Scientist: The target is the acyl carrier protein of the actinorhodin polyketide synthase from Streptomyces coelicolor.

Its sequence is: MATLLTTDDLRRALVECAGETDGTDLSGDFLDLRFEDIGYDSLALMETAARLESRYGVSIPDDVAGRVDTPRELLDLINGALAEAA

The starting binder is a nanobody, numbered sequentially rather than by an antibody scheme: EVQLVESGGGVVQPGRSLRLSCAASGFLFKLFEMHWVRQAPGKGLEWIGNIDLDGDTDYNPSLKSLVTISRDDSTNTLYLQMNSLRAEDTAIYYCARPRIGSSGGIDYLAYWGKGTLVTVSS

A model of the two together, with the target as the first chain:
């Protein structure tokens, strides 16, 4: 059975990669907040995606990763890739 | 669940134009290149073309002057405009999506609609 990311898995990854962003508090309901509103620019987002790719063994093109708008979109994209790999 | 549903097929007379639609759901449509493929009776699959996430298109050279692919990311809909239809354009028309992170031709298309039949007959 393929292991998909939970909301908590994503929260942890975002916090781990967020070192440059002020106000990165994802303790609440964060899935539908826009990345630009929680302090993630496109470079930080691409770095986050790259770490998730490495950790979970999936491949997401940088131009695709940089176009997600919300954490929910990123979660869905990574989990879609995991499901396809299984 | 990834779903692709084609519509707009039917019987049309030679020389007419037809626009097919593909309704997509279950994935982030805006992030994927999308493809059209057709299969005429008794023949193999023929790639028509694709449109990438920036709206740039690439077409089968033999069909390039006859078709136009477009997309509307606000409605998750892919379109195929066909002009000056001929009897040899009779086929089942499919929309298709590659696996995440994949690109290239027909061989890497992982998700397919059930197709819509276009019959060009006088």
């Amino acid at each position: 059975m393929a292991t998909l990311l939970t909301t908590d898995d994503l929260r942890r990854a975002l916090v781990e990669c967020a070192g440059e962003t002020d106000g990165t508090d994802l303790s609440g309901d964060f899935l539908d907040l826009r990345f630009e509103d929680i302090g993630y620019d496109s470079l930080a987002l691409m770095e986050t995606a790259a770490r998730l790719e490495s950790r979970y063994g999936v491949s997401i093109p940088d131009d695709v990763a940089g176009r997600v708008d919300t954490p929910r979109e990123l979660l869905d994209l990574i989990n879609g890739a995991l499901a396809e790999a299984a | 669940e990834v779903q692709l549903v084609e519509s707009g097929g039917g019987v049309v007379q030679p020389g007419r134009s037809l626009r097919l639609s593909c309704a997509a759901s279950g994935f982030l449509f805006k992030l994927f290149e999308m493809h059209w493929v057709r299969q005429a009776p008794g023949k193999g699959l023929e790639w028509i073309g694709n449109i990438d996430l920036d709206g740039d298109t690439d077409y089968n050279p033999s069909l390039k002057s006859l078709v136009t692919i477009s997309r509307d990311d606000s409605t998750n809909t892919l379109y195929l405009q066909m002009n000056s239809l001929r009897a040899e354009d009779t086929a089942i028309y499919y929309c298709a999506r590659p696996r995440i992170g994949s690109s290239g031709g027909i061989d890497y298309l992982a998700y397919w609609g059930k197709g819509t039949l276009v019959t060009v007959s006088s």

What site does it address?

Colleague: A mostly helical surface, where the target's hydrophobic V64, L77 and A81 lie among its charged R67, D69, E73 and E84. However plausible, the structures and binding effects here are predictions, not measurements.

Scientist: Each trial is compared with the baseline, the best design so far. What does I100V in CDR3 do?

Colleague: Predicted affinity is essentially unchanged. Valine, one carbon smaller, loses the target's G80 but still touches L77, A81 and E84, and keeps the backbone hydrogen bond to E84. Isoleucine stays.

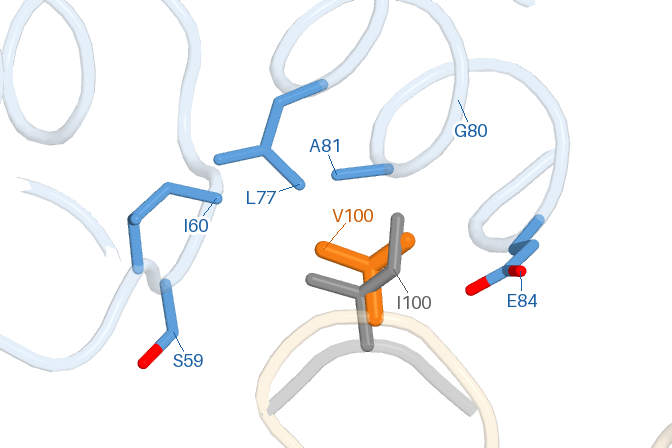
I100V near target L77, G80, A81 and E84, with the old side chain gray, the new one orange and target residues blue. In every panel, a dashed line is a polar contact in that particular model; the description keeps to bonds found in a majority of the models.

Scientist: And Y111N, also in CDR3?

Colleague: It comes out behind in the prediction. Tyrosine rests against the target's E84 and hydrogen-bonds to it. Asparagine makes no lasting contact, probably because it is too short.

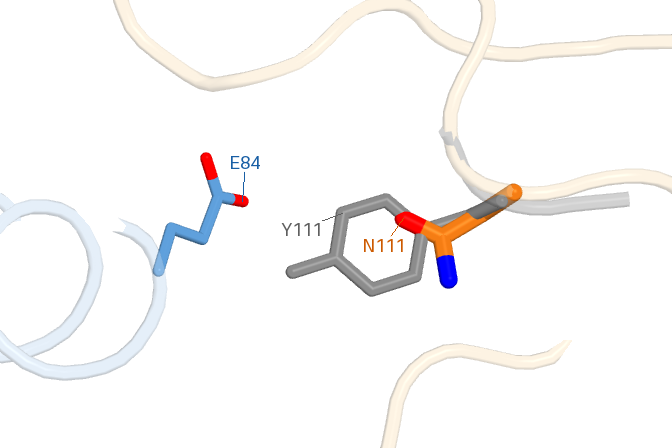
Y111N beside target E84.

Scientist: What about R99N, S102I and I106L together in CDR3?

Colleague: Predicted affinity decreases. Binder residue 99 still touches the target's E84 but no longer hydrogen-bonds to its backbone, and the binder's Y111 also loses its bond to E84. Positions 102 and 106 have no stable contact before or after. The blame cannot be divided among the three.

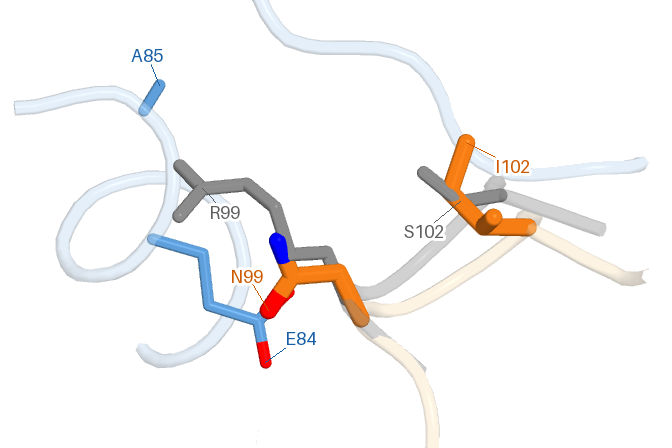
R99N and S102I with target E84 and A85.

Scientist: Suppose L31W in CDR1 is combined with R99N and Y111R?

Colleague: That design is far less likely to bind, by the model. The binder's L31 originally nestles against target V64, R67 and L77, while the other two positions hold E84. The variant cannot be placed reliably, so there are no new contacts to interpret.

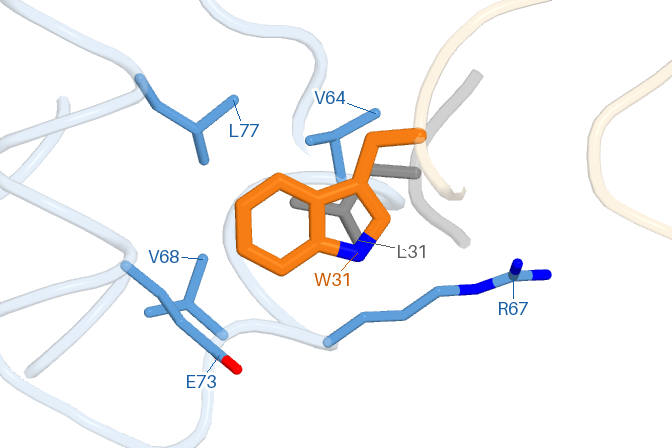
L31W with target V64, R67, E73 and L77.

Scientist: And L31Y alone?

Colleague: Predicted affinity increases, and Y31 enters the baseline. Tyrosine keeps the target's V64 and trades R67 and L77 for V68 and E73. Its hydrogen bond to E73, which a leucine side chain cannot make, may help. Meanwhile, the binder's L28 and F32 take over from I100 against target L77.

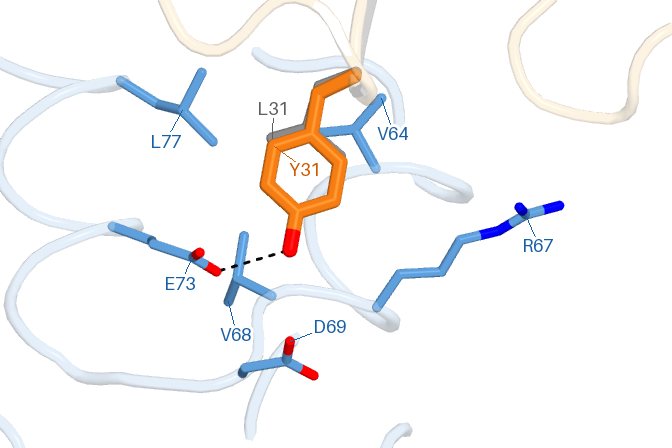
L31Y among target V64, V68, E73 and L77.

Scientist: What happens with Y31L, I100V and the CDR2 substitution D58N?

Colleague: They come out behind in the prediction. Leucine returns to target R67 and L77, giving up the E73 hydrogen bond, a possible cost. Valine exchanges target G80 for L77, and position 58 has no settled contact either way. This trial cannot separate their effects.

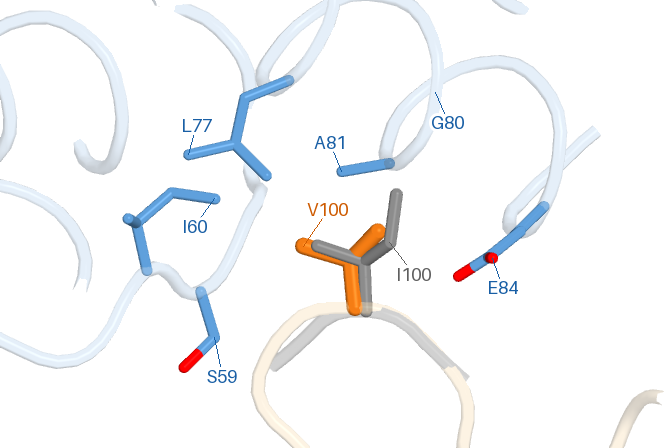
I100V with target L77, G80, A81 and E84.

Scientist: And I100V by itself, now that the binder carries Y31?

Colleague: Predicted affinity decreases. Valine retains target G80, A81 and E84, and the binder's Y31 even gains contacts, so the contacts do not explain the drop. A substitution that is neutral in one background need not be in another.

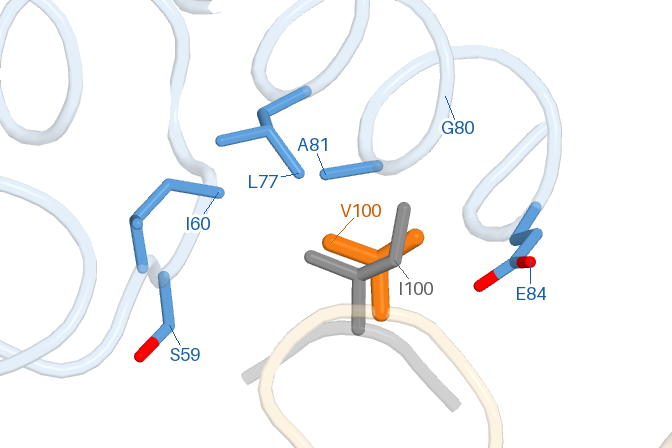
I100V facing target G80, A81 and E84.

Scientist: How does G101L, next along CDR3, fare?

Colleague: Binding becomes less likely, by the model. Glycine only grazes target S59 and P61, whereas leucine reaches V58, S59, A81, E84 and A85 and adds a backbone hydrogen bond to E84. Perhaps the loop needs glycine's flexibility more than the extra contact.

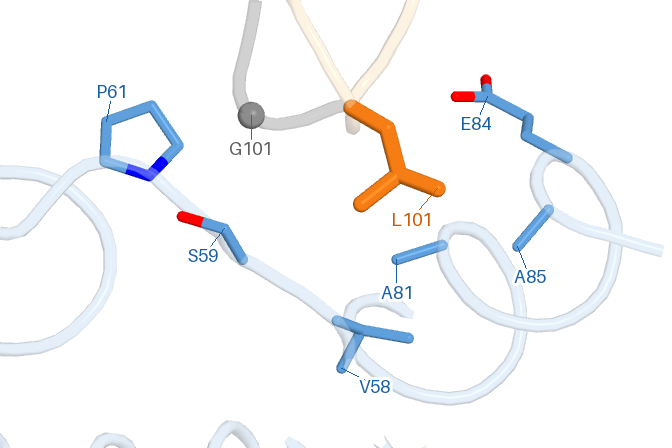
G101L with target V58, S59, A81, E84 and A85.

Scientist: What about L28P in CDR1, with I100V and I106L?

Colleague: The prediction is about level, so the baseline stands. Proline keeps target D76 and L77 but loses E73. Valine preserves isoleucine's contacts, and position 106 still does not engage the target.

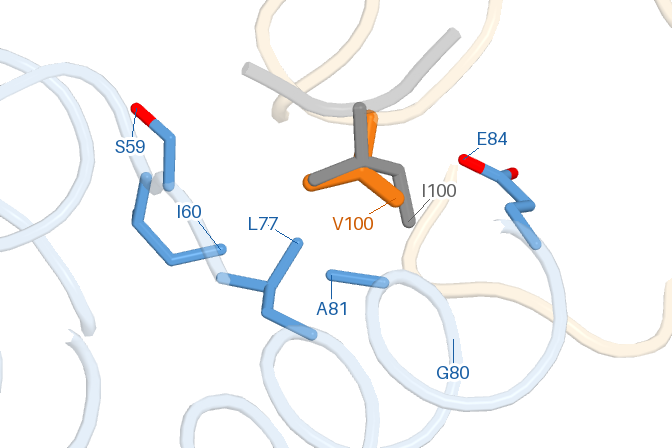
I100V alongside target G80, A81 and E84.

Scientist: And I100W?

Colleague: Predicted affinity decreases slightly. Tryptophan leaves target G80, reaches I60, P61 and L77, and hydrogen-bonds to the backbone of S59. However, binder F32 loses target L77, and binder Y31 trades target V68 for L77. The bulky ring may unsettle CDR1's fit.

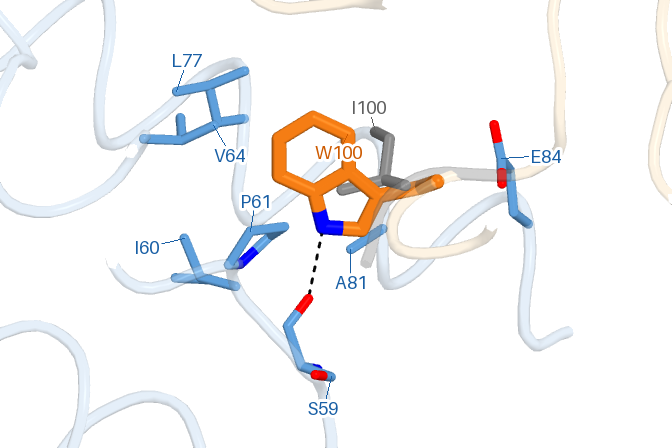
I100W with target S59, I60, P61, L77 and A81.

Scientist: What does L53N do in CDR2?

Colleague: It comes out far behind in the prediction. Leucine lies against the target's R67, probably along the hydrocarbon part of that side chain. Polar asparagine merely skims target D63, V64 and R67. The binder's D54 also ends up near target D63, where the negative charges may repel.

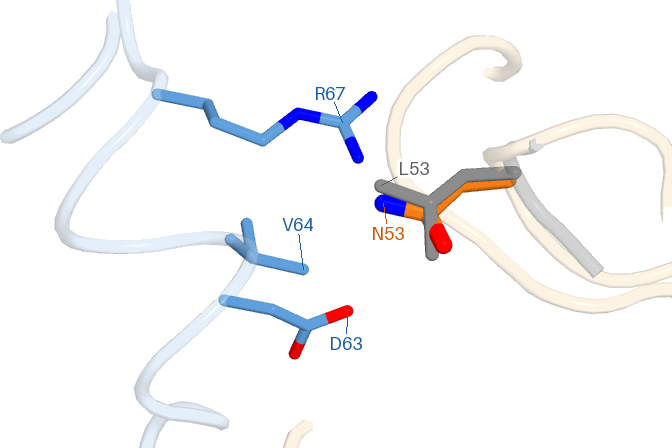
L53N near target D63, V64 and R67.

Scientist: And G101W?

Colleague: Predicted affinity decreases. Where glycine makes only glancing contact, tryptophan spreads over target S59, I60, P61, L77, I78 and A81, while binder Y31 shifts off target V64. As with leucine, covering more surface brings no benefit, which again suggests that the loop prefers glycine.

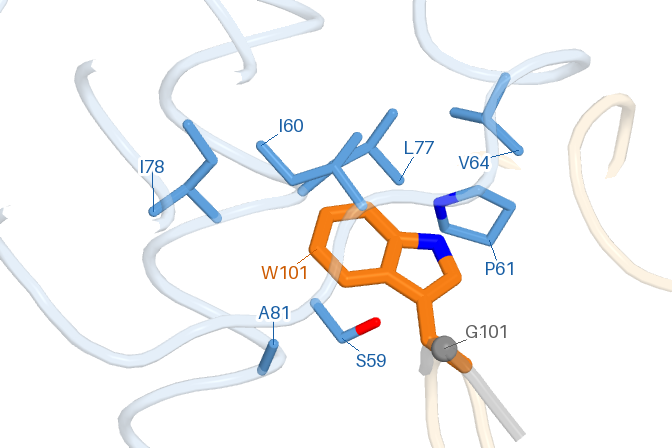
G101W with target S59, I60, P61, L77, I78 and A81.

Scientist: What about R99N alone?

Colleague: It is about as likely to bind, by the model, and arginine stays. Asparagine still touches target E84 without the hydrogen bond to its backbone, so that bond appears dispensable here.

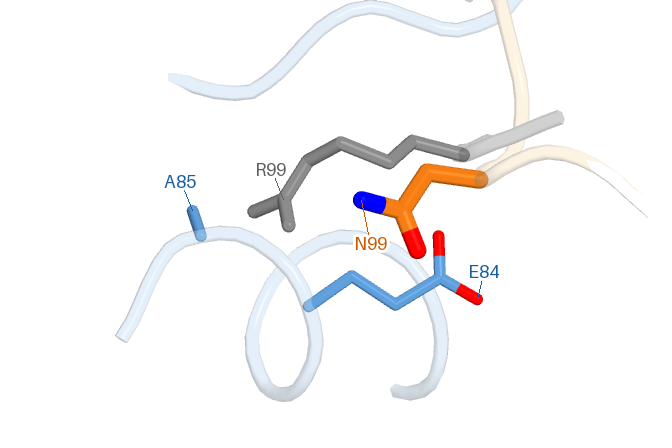
R99N beside target E84 and A85.

Scientist: How does a trial of L28P, Y31L and I100V turn out?

Colleague: It comes out ahead in the prediction, and all three enter the baseline. Proline keeps leucine's contacts with target E73, D76 and L77. Position 31 moves from target V64, V68 and E73 to R67 and L77, while valine holds target G80, A81 and E84.

The contacts offer no clear reason for the gain. But only P28 distinguishes this design from the neutral I100V variant of the first trial, so proline seems to help in this background, perhaps by stiffening CDR1.

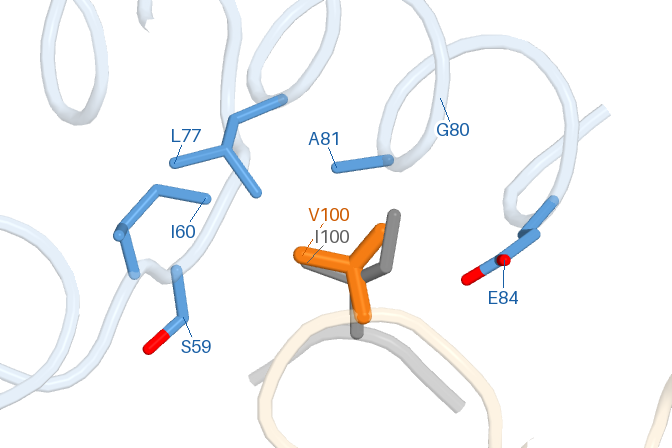
I100V next to target L77, G80, A81 and E84.

Scientist: What about F32Y in CDR1, with R99H and I106L?

Colleague: Predicted affinity decreases sharply. Positions 32 and 99 still meet target L77 and E84 respectively, and 106 remains unengaged. Yet binder P28 and L31 both lose target L77, and binder Y111 loses its hydrogen bond to target E84. Those losses may explain the fall, though no single substitution can be blamed.

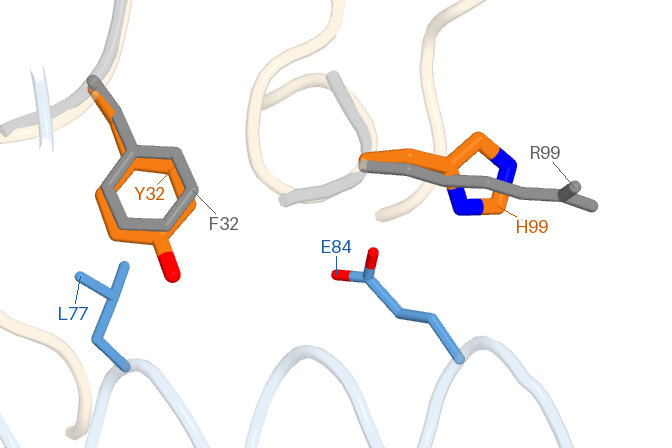
R99H and F32Y with target L77 and E84.

Scientist: And Y108D in CDR3?

Colleague: It comes out slightly ahead in the prediction and is kept. Neither tyrosine nor the smaller, negatively charged aspartate has a persistent target contact, so the contacts leave this unexplained.

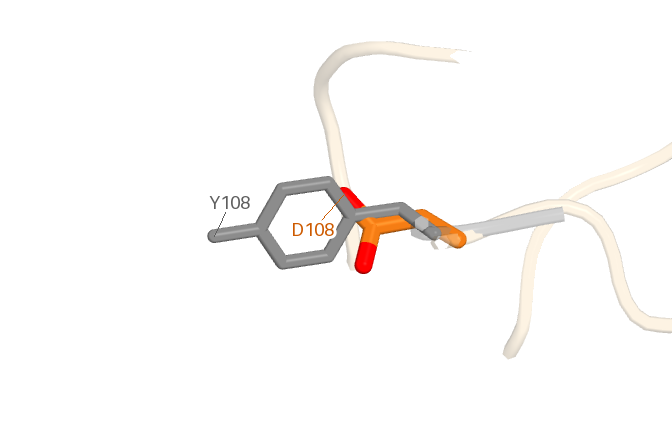
Y108D, with no target residue close enough to be drawn.

Scientist: Which design is best overall?

Colleague: The one carrying L28P, I100V and Y108D, which comes out far ahead of the start in the prediction and has a confidently modelled interface.

Its sequence is: EVQLVESGGGVVQPGRSLRLSCAASGFPFKLFEMHWVRQAPGKGLEWIGNIDLDGDTDYNPSLKSLVTISRDDSTNTLYLQMNSLRAEDTAIYYCARPRVGSSGGIDDLAYWGKGTLVTVSS

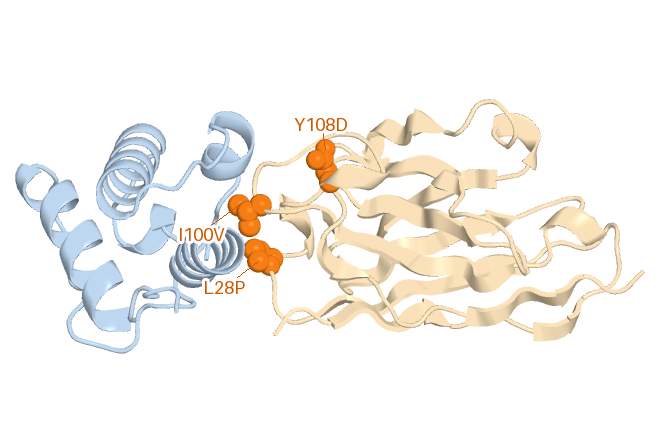
The whole final complex, with the target pale blue, the binder pale orange and side chains that differ from the start as orange spheres.

Scientist: So what does this target want from a binder?

Colleague: The predictions favor compact hydrophobic contacts flanked by complementary charges. The binder's P28, L31 and F32 cover target L77, its V100 fits against target G80 and A81, and its nonpolar L53 lies against target R67.

Salt bridges join binder K30 to target D69 and E73, binder D54 to target R67, and binder R97 to target E84, although no trial substitutes those residues. Target E84 also takes hydrogen bonds from the binder's Y111 and the backbone of V100.

The predictions argue against asparagine at binder positions 53 and 111, bulky replacements for G101 and, mildly, tryptophan at 100. They also favor judging positions 28, 31 and 100 together, since the best side chain at one appears to depend on the others.